# Side-chain changes in a minibinder against a Brevibacillus protein

The target was a helix-turn-helix conjugative transposon-like domain-containing protein from Brevibacillus.

Target sequence: MKLLPLVTRAQGNDDNALIEIFKMFEPKIQKSLRVIKRHDMKEDYKQEVYLRIIKAVRKYDLENVPDFIQYITSKK

Starting minibinder: MSEKEKLFEELKKELEEAYEKYEKKLEEIADKLSPEELADIHAQLSFKFILGFDILKVIEEEGGDKVSDEELIKIAETYKKEMEELVEKAKQ

Here is the predicted structure of the unmutated complex.
């Protein structure tokens, strides 16, 4: 799964693209939960991490991607 | 395995190692951060890693012969440095 096309779609309010992005992040998010000692707080923390991923996706400046990468990813 | 394929594997491994290193450093300071700060840094760290790793995979699969070894190394170094800066800034 290619992240950059998903980011582009998610910035256009495509909820399906955002779901696919969350699937890519899920293993990292699960690992991050181990720092939360109280299990009753893990779900709230997980929700906070997902909100921050949405912020990162919306803030990402696609113009920082090298031109050939944009060309390759747009060929699909 | 070709030299170019070996380079892709080495750079992907370097990104993985950098991610693990800075994730571990973040865990070491987690008690000093609010839950919101910790979540923000985890999200950004993961985003930088997944993006850098995915860019290398796309080049490998679709355009590897069009990208110089030096540019590939630079891409990996950029994301490794961004991960470092993110976590080191959080330590203040």
């Amino acid at each position: 799964m290619k992240l950059l096309p998903l980011v582009t779609r998610a910035q256009g309010n495509d909820d399906n693209a955002l779901i696919e992005i969350f699937k890519m992040f899920e293993p990292k998010i699960q690992k991050s939960l181990r720092v939360i000692k109280r299990h009753d707080m893990k779900e709230d923390y997980k929700q906070e991490v997902y909100l921050r991923i949405i912020k990162a996706v919306r803030k990402y400046d696609l113009e920082n991607v090298p031109d050939f990468i944009q060309y390759i990813t747009s060929k699909k | 395995m070709s030299e170019k394929e070996k380079l892709f594997e080495e750079l992907k491994k370097e990104l993985e190692e950098a991610y693990e290193k800075y994730e571990k450093k973040l865990e070491e300071i987690a008690d000093k951060l609010s839950p919101e700060e910790l979540a923000d840094i985890h999200a950004q760290l993961s985003f930088k890693f997944i993006l850098g790793f995915d860019i290398l995979k796309v080049i490998e699969e679709e355009g590897g012969d069009k990208v110089s070894d030096e540019e590939l190394i630079k891409i990996a170094e950029t994301y490794k440095k961004e991960m470092e800066e993110l976590v080191e800034k959080a330590k203040q």

All structures and binding effects here were computed, and experiments might show something different.

## The binder's second helix and its flanks

After the binder changes p.Glu27Leu, p.Leu38Glu and p.Ile55Arg, the interface was predicted to be less stable, so the starting design remained the baseline. Glu27 had formed a salt bridge with target Arg34, while Leu38 and Ile55 had rested against target Tyr45 and Ile69, respectively. No reliable bound structure emerged. Removing a charge pair and putting charges at nonpolar contacts could each have contributed.

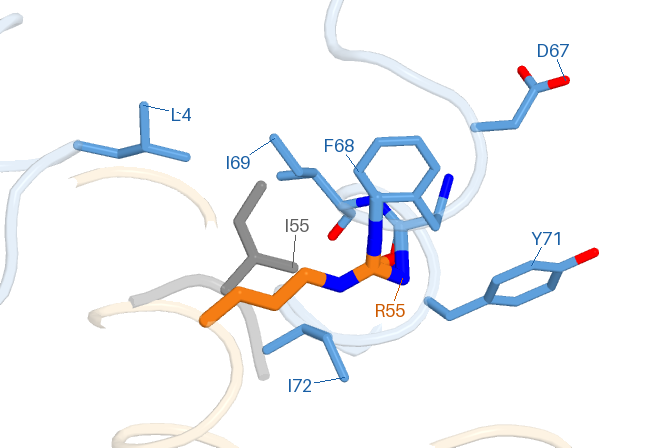
The p.Ile55Arg change near target Phe68, Ile69 and Ile72, with the old side chain gray, the new one orange and target residues blue. Only one of the repeated predictions is pictured each time, with dashes for its possible hydrogen bonds; the discussion ignores those that don't recur across predictions.

Applied to the baseline, p.Ile50Met was about neutral for predicted binding and was not kept. Like isoleucine, methionine lay against target Met24 and Phe25. It also reached target Lys28, but binder Ser46 lost that contact, suggesting an even trade.

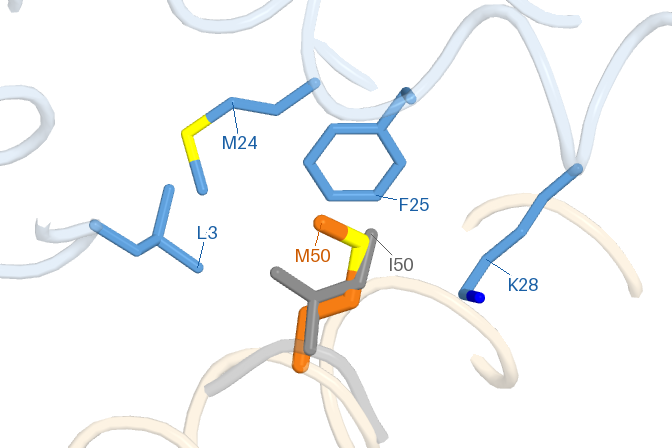
The p.Ile50Met change beside target Met24, Phe25 and Lys28.

Following p.Ile50Phe, p.Gly63Leu and p.Glu71Leu, the binder was expected to bind far less tightly, and the design was dropped. Its placement was uncertain. A rigid ring at position 50 may have crowded target Met24 and Phe25, and replacing Glu71 may have disturbed its contact with target Phe68. Gly63 had no lasting target contact, though loop glycines often allow bends that leucine resists.

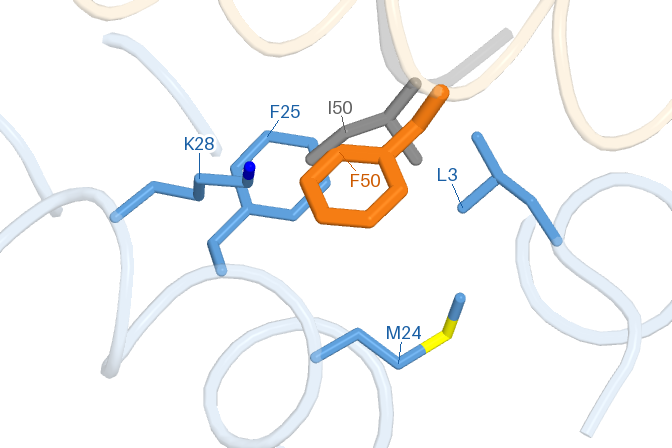
The p.Ile50Phe change beside target Leu3, Met24 and Phe25.

With p.Glu27Asp, the modelled interaction was essentially undisturbed, and the baseline stood. The shorter acid preserved the salt bridge to target Arg34 and the contact with target Val35. Binder Glu20 lost its salt bridge to target Lys31, and binder His42 its hydrogen bond to target Tyr45, at little apparent cost.

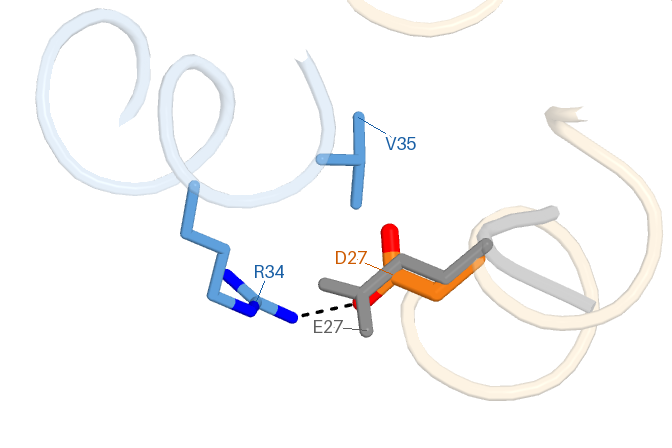
The p.Glu27Asp change with target Arg34 and Val35.

The predicted effect of p.Leu38Phe, p.Ser46Leu and p.Phe47Val on binding, judged against the baseline, was a large reduction. Phe47 had nestled among target Val7, Phe25, Ala56 and Tyr60, a hydrophobic pocket that valine probably underfilled. The other changes added bulk where Leu38 had met target Tyr45 and Ser46 had met target Phe25 and Lys28. The discarded design gave no dependable complex, and these effects could not be separated.

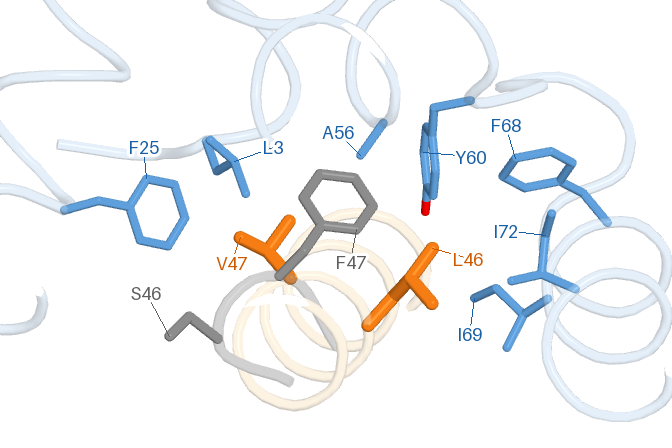
The p.Phe47Val and p.Ser46Leu changes near target Phe25, Ala56 and Tyr60.

After p.Phe47Met alone, the interface was computed to be less stable, so Phe47 stayed. The binder could no longer be placed with confidence. Methionine is hydrophobic but flexible, which suggested that the pocket lined by target Phe25 and Tyr60 preferred the broad, flat shape of a ring.

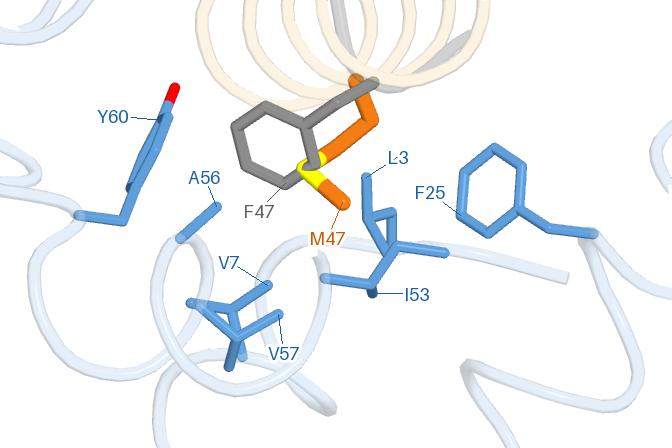
The p.Phe47Met change among target Val7, Phe25, Ala56 and Tyr60.

## Acidic residues facing target Arg52 and Lys2

Made on the baseline, p.Glu36Gln, p.Asp40Phe and p.Asp54Glu disfavored predicted binding and were set aside. Glu36 had only grazed the target, but Asp40 had paired with target Arg52, and Asp54 had hydrogen-bonded to the backbone of target Leu3. The new contacts were unresolved. Phenylalanine could not supply the salt bridge, and a longer acid may have overshot the backbone.

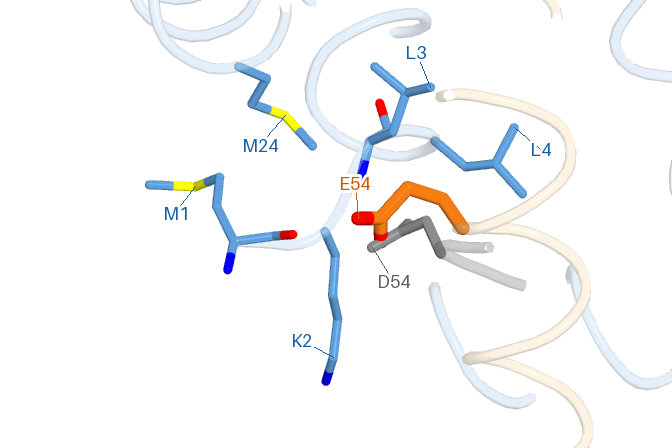
The p.Asp54Glu change, overlaid on the baseline's pose, near target Lys2, Leu3 and Leu4.

Following p.Glu36Ser, the binder was expected to bind about as tightly as the baseline, which was retained. Serine hydrogen-bonded to target Glu48 and Arg52, which glutamate had scarcely reached, and binder Lys66 gained contact with target Phe68. Surface hydrogen bonds compete with water, perhaps explaining why they brought no clear benefit.

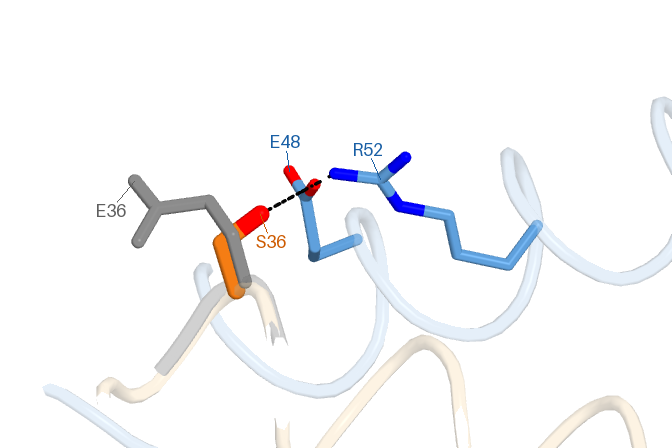
The p.Glu36Ser change with target Glu48 and Arg52.

The p.Glu61Met change left the computed interaction much as it was and was not adopted. Glu61 had merely brushed target Lys2, and methionine found no steady partner, so there seemed little to lose or gain.

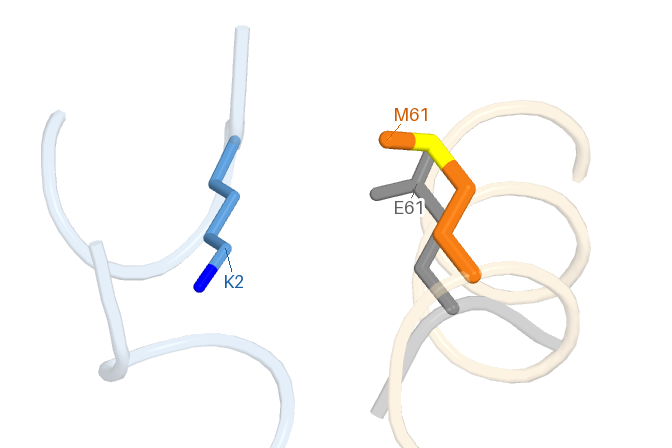
The p.Glu61Met change near target Lys2.

The combined effect of p.Asp40Ser, p.Ser46Pro and p.Glu61Leu was a reduction in predicted binding, and none was kept. No trustworthy bound arrangement was found. Ser40 lacked the charge to pair with target Arg52, while Pro46 may have kinked the helix opposite target Phe25 and Lys28. Position 61, having tolerated methionine, seemed a less likely cause.

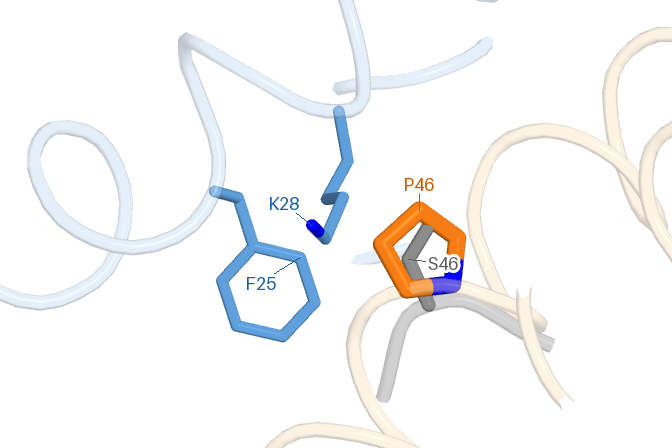
The p.Ser46Pro change, overlaid on the baseline's pose, beside target Phe25 and Lys28.

## Around target Phe68 and Tyr60

After p.Glu71Leu on its own, the modelled interface was far less stable, and glutamate was retained. Glu71, in the binder's third helix, had leaned on target Phe68. Leucine would seem a natural partner for that ring, yet no credible complex formed, and the contacts did not explain why. This change alone might have accounted for the earlier loss when it accompanied p.Ile50Phe and p.Gly63Leu.

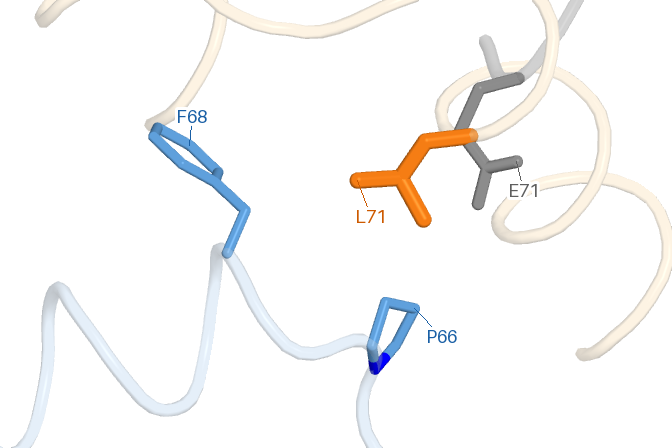
The p.Glu71Leu change near target Pro66 and Phe68.

Applied together, p.Glu36Ile, p.Ala39Ile and p.Val67Leu strongly disfavored predicted binding, leaving the baseline in place. Ala39 had fitted against target Tyr45, Glu48 and Val49, where a branched side chain may have lacked room. Val67 had touched target Phe68 from a loop, and Glu36 had been peripheral. With the binder's position uncertain, crowding remained only an inference.

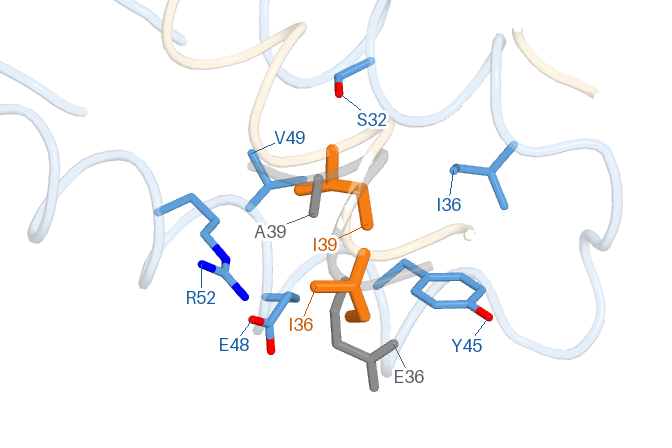
The p.Ala39Ile and p.Glu36Ile changes near target Tyr45, Glu48, Val49 and Arg52.

Following p.Phe47Glu, p.Ile50Leu and p.Tyr79Val, the binder was expected to hold the target far less tightly, and the design was abandoned. It had no well-defined binding mode. Putting a charge in Phe47's hydrophobic pocket was the likeliest cause, although it was not tested alone. Position 50, previously against target Met24 and Phe25, stayed nonpolar, and Tyr79 had only skimmed target Tyr60.

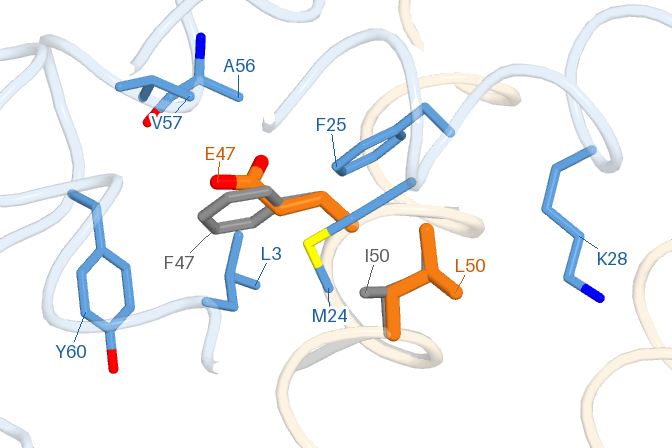
The p.Phe47Glu and p.Ile50Leu changes, overlaid on the baseline's pose, near target Met24, Phe25 and Tyr60.

## The face opposite target Tyr45 and Phe25

Due to p.His42Phe, the predicted interaction was reinforced, and this design became the baseline. Histidine, in the second helix, had touched target Ser32 and hydrogen-bonded to target Tyr45. Phenylalanine gave up that bond but settled against target Lys28, Ile29, Ser32 and Val49, suggesting that this partly hydrophobic patch rewarded a nonpolar ring. Nearby, binder Ile50 replaced Ser46 against target Lys28, and binder Glu36 reached target Glu48.

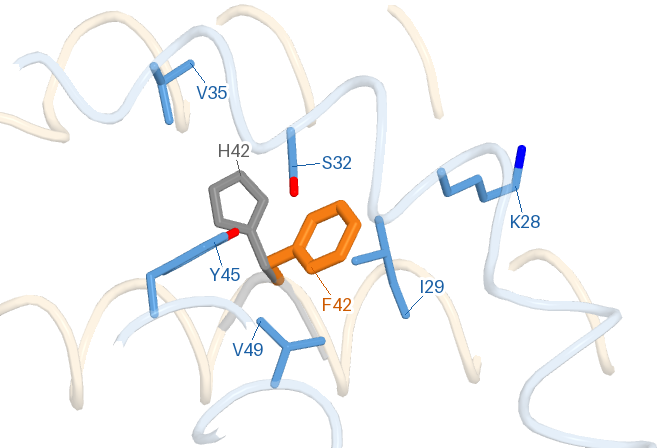
The p.His42Phe change among target Lys28, Ile29, Ser32, Tyr45 and Val49.

Judged against the new baseline, the computed effect of p.Glu36Thr, p.Leu38Asp and p.Phe42Tyr was a large reduction in binding, so none was carried forward. The complex could not be modelled reliably. Tyrosine may have buried an unsatisfied hydroxyl near target Ile29 and Val49. Alternatively, Asp38 may have covered target Tyr45 poorly, or Thr36 may have lost touch with target Glu48.

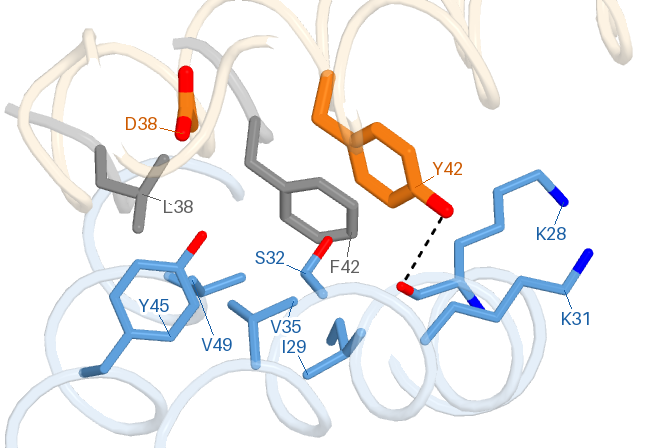
The p.Phe42Tyr and p.Leu38Asp changes near target Ile29, Ser32, Tyr45 and Val49.

The interface after p.Phe42Asp was predicted to be far less stable, and Phe42 stayed. Aspartate formed a salt bridge with target Lys28 and hydrogen bonds with target Ser32 and Tyr45, but lost the ring's contacts with target Ile29 and Val49. Those polar bonds apparently could not repay the lost packing and the cost of stripping water from a charge.

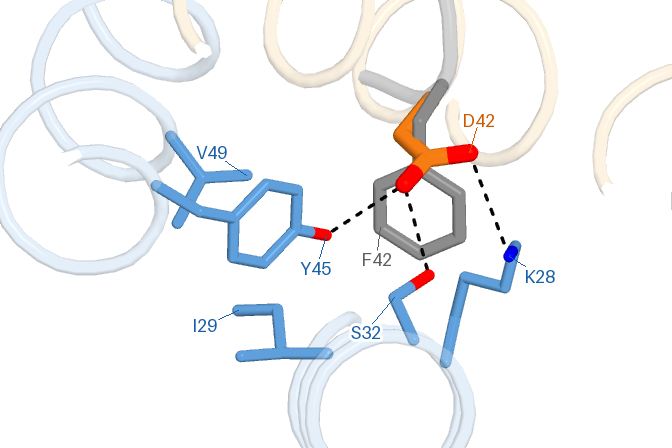
The p.Phe42Asp change with target Lys28, Ser32 and Tyr45.

Introduced into the baseline, p.Glu23Asp, p.Leu38Ile and p.Phe47Leu disfavored modelled binding and were not retained. Asp23 kept the salt bridge to target Lys31 but no longer packed against it, while Ile38 touched target Val35 as well as Tyr45. Leu47 stayed in the pocket, exchanging target Val7 for Val57. Losing the ring was a plausible cause, as with methionine, though the contacts alone did not settle it.

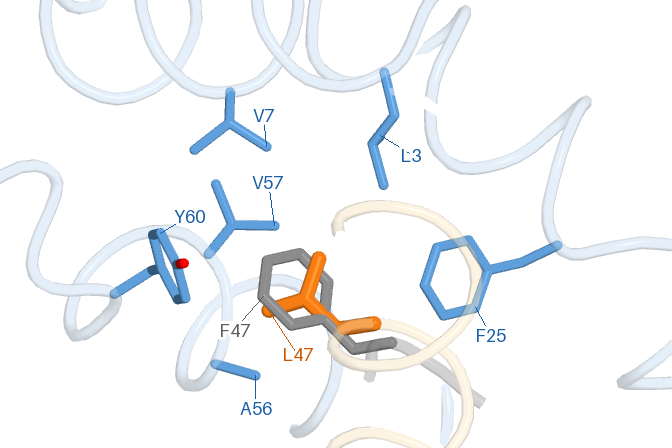
The p.Phe47Leu change among target Val7, Phe25, Val57 and Tyr60.

Following p.Leu38Lys, p.Ile50Leu and p.Val58Ile, the binder was expected to bind more tightly, and all three changes were kept. Lys38 still lay against target Tyr45, presumably through its hydrocarbon stem. Leu50 retained target Phe25 but released Leu3 and Lys28, while Ile58 retained target Lys2 and shifted from Ile72 to Ile69. Binder Phe47 gained target Val57, and binder Asp54 added a hydrogen bond to the backbone of target Leu4. The helix may have seated better, but no single change could be credited.

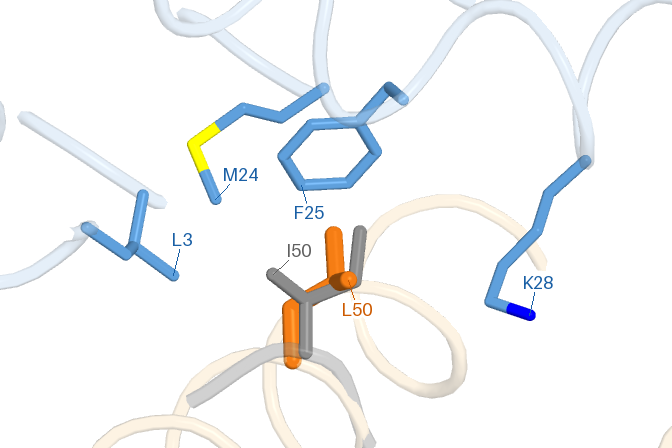
The p.Ile50Leu change beside target Leu3, Met24, Phe25 and Lys28.

## The interface as a whole

The best design combined p.Leu38Lys, p.His42Phe, p.Ile50Leu and p.Val58Ile. It was predicted to bind far better than the start, with a confidently modelled interface.

Final sequence: MSEKEKLFEELKKELEEAYEKYEKKLEEIADKLSPEEKADIFAQLSFKFLLGFDILKIIEEEGGDKVSDEELIKIAETYKKEMEELVEKAKQ

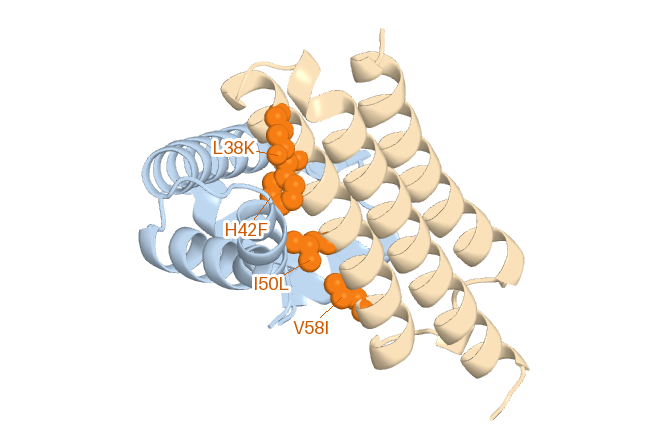
The final complex, with the target pale blue, the binder pale orange and the side chains that differ from the start as orange spheres.

The predictions favored an interface carried by the binder's second helix, with Phe42 against target Ile29 and Val49, and Phe47 in the pocket at target Phe25 and Tyr60. The favored design kept small side chains at binder positions 39 and 46, aliphatic ones at 50, 51, 55 and 58, and lysine at 38. Its Asp40 paired with target Arg52, and its Asp54 held the target backbone at Leu3 and Leu4. Support for these surrounding choices came mostly from contacts and combined changes, making it less certain.

The predictions argued most directly against aspartate at binder position 42, leucine in place of Glu71, and loss of the ring at 47. More tentatively, they disfavored acids at 38, arginine at 55, extra bulk at 39 or 46, and proline within the binding helix.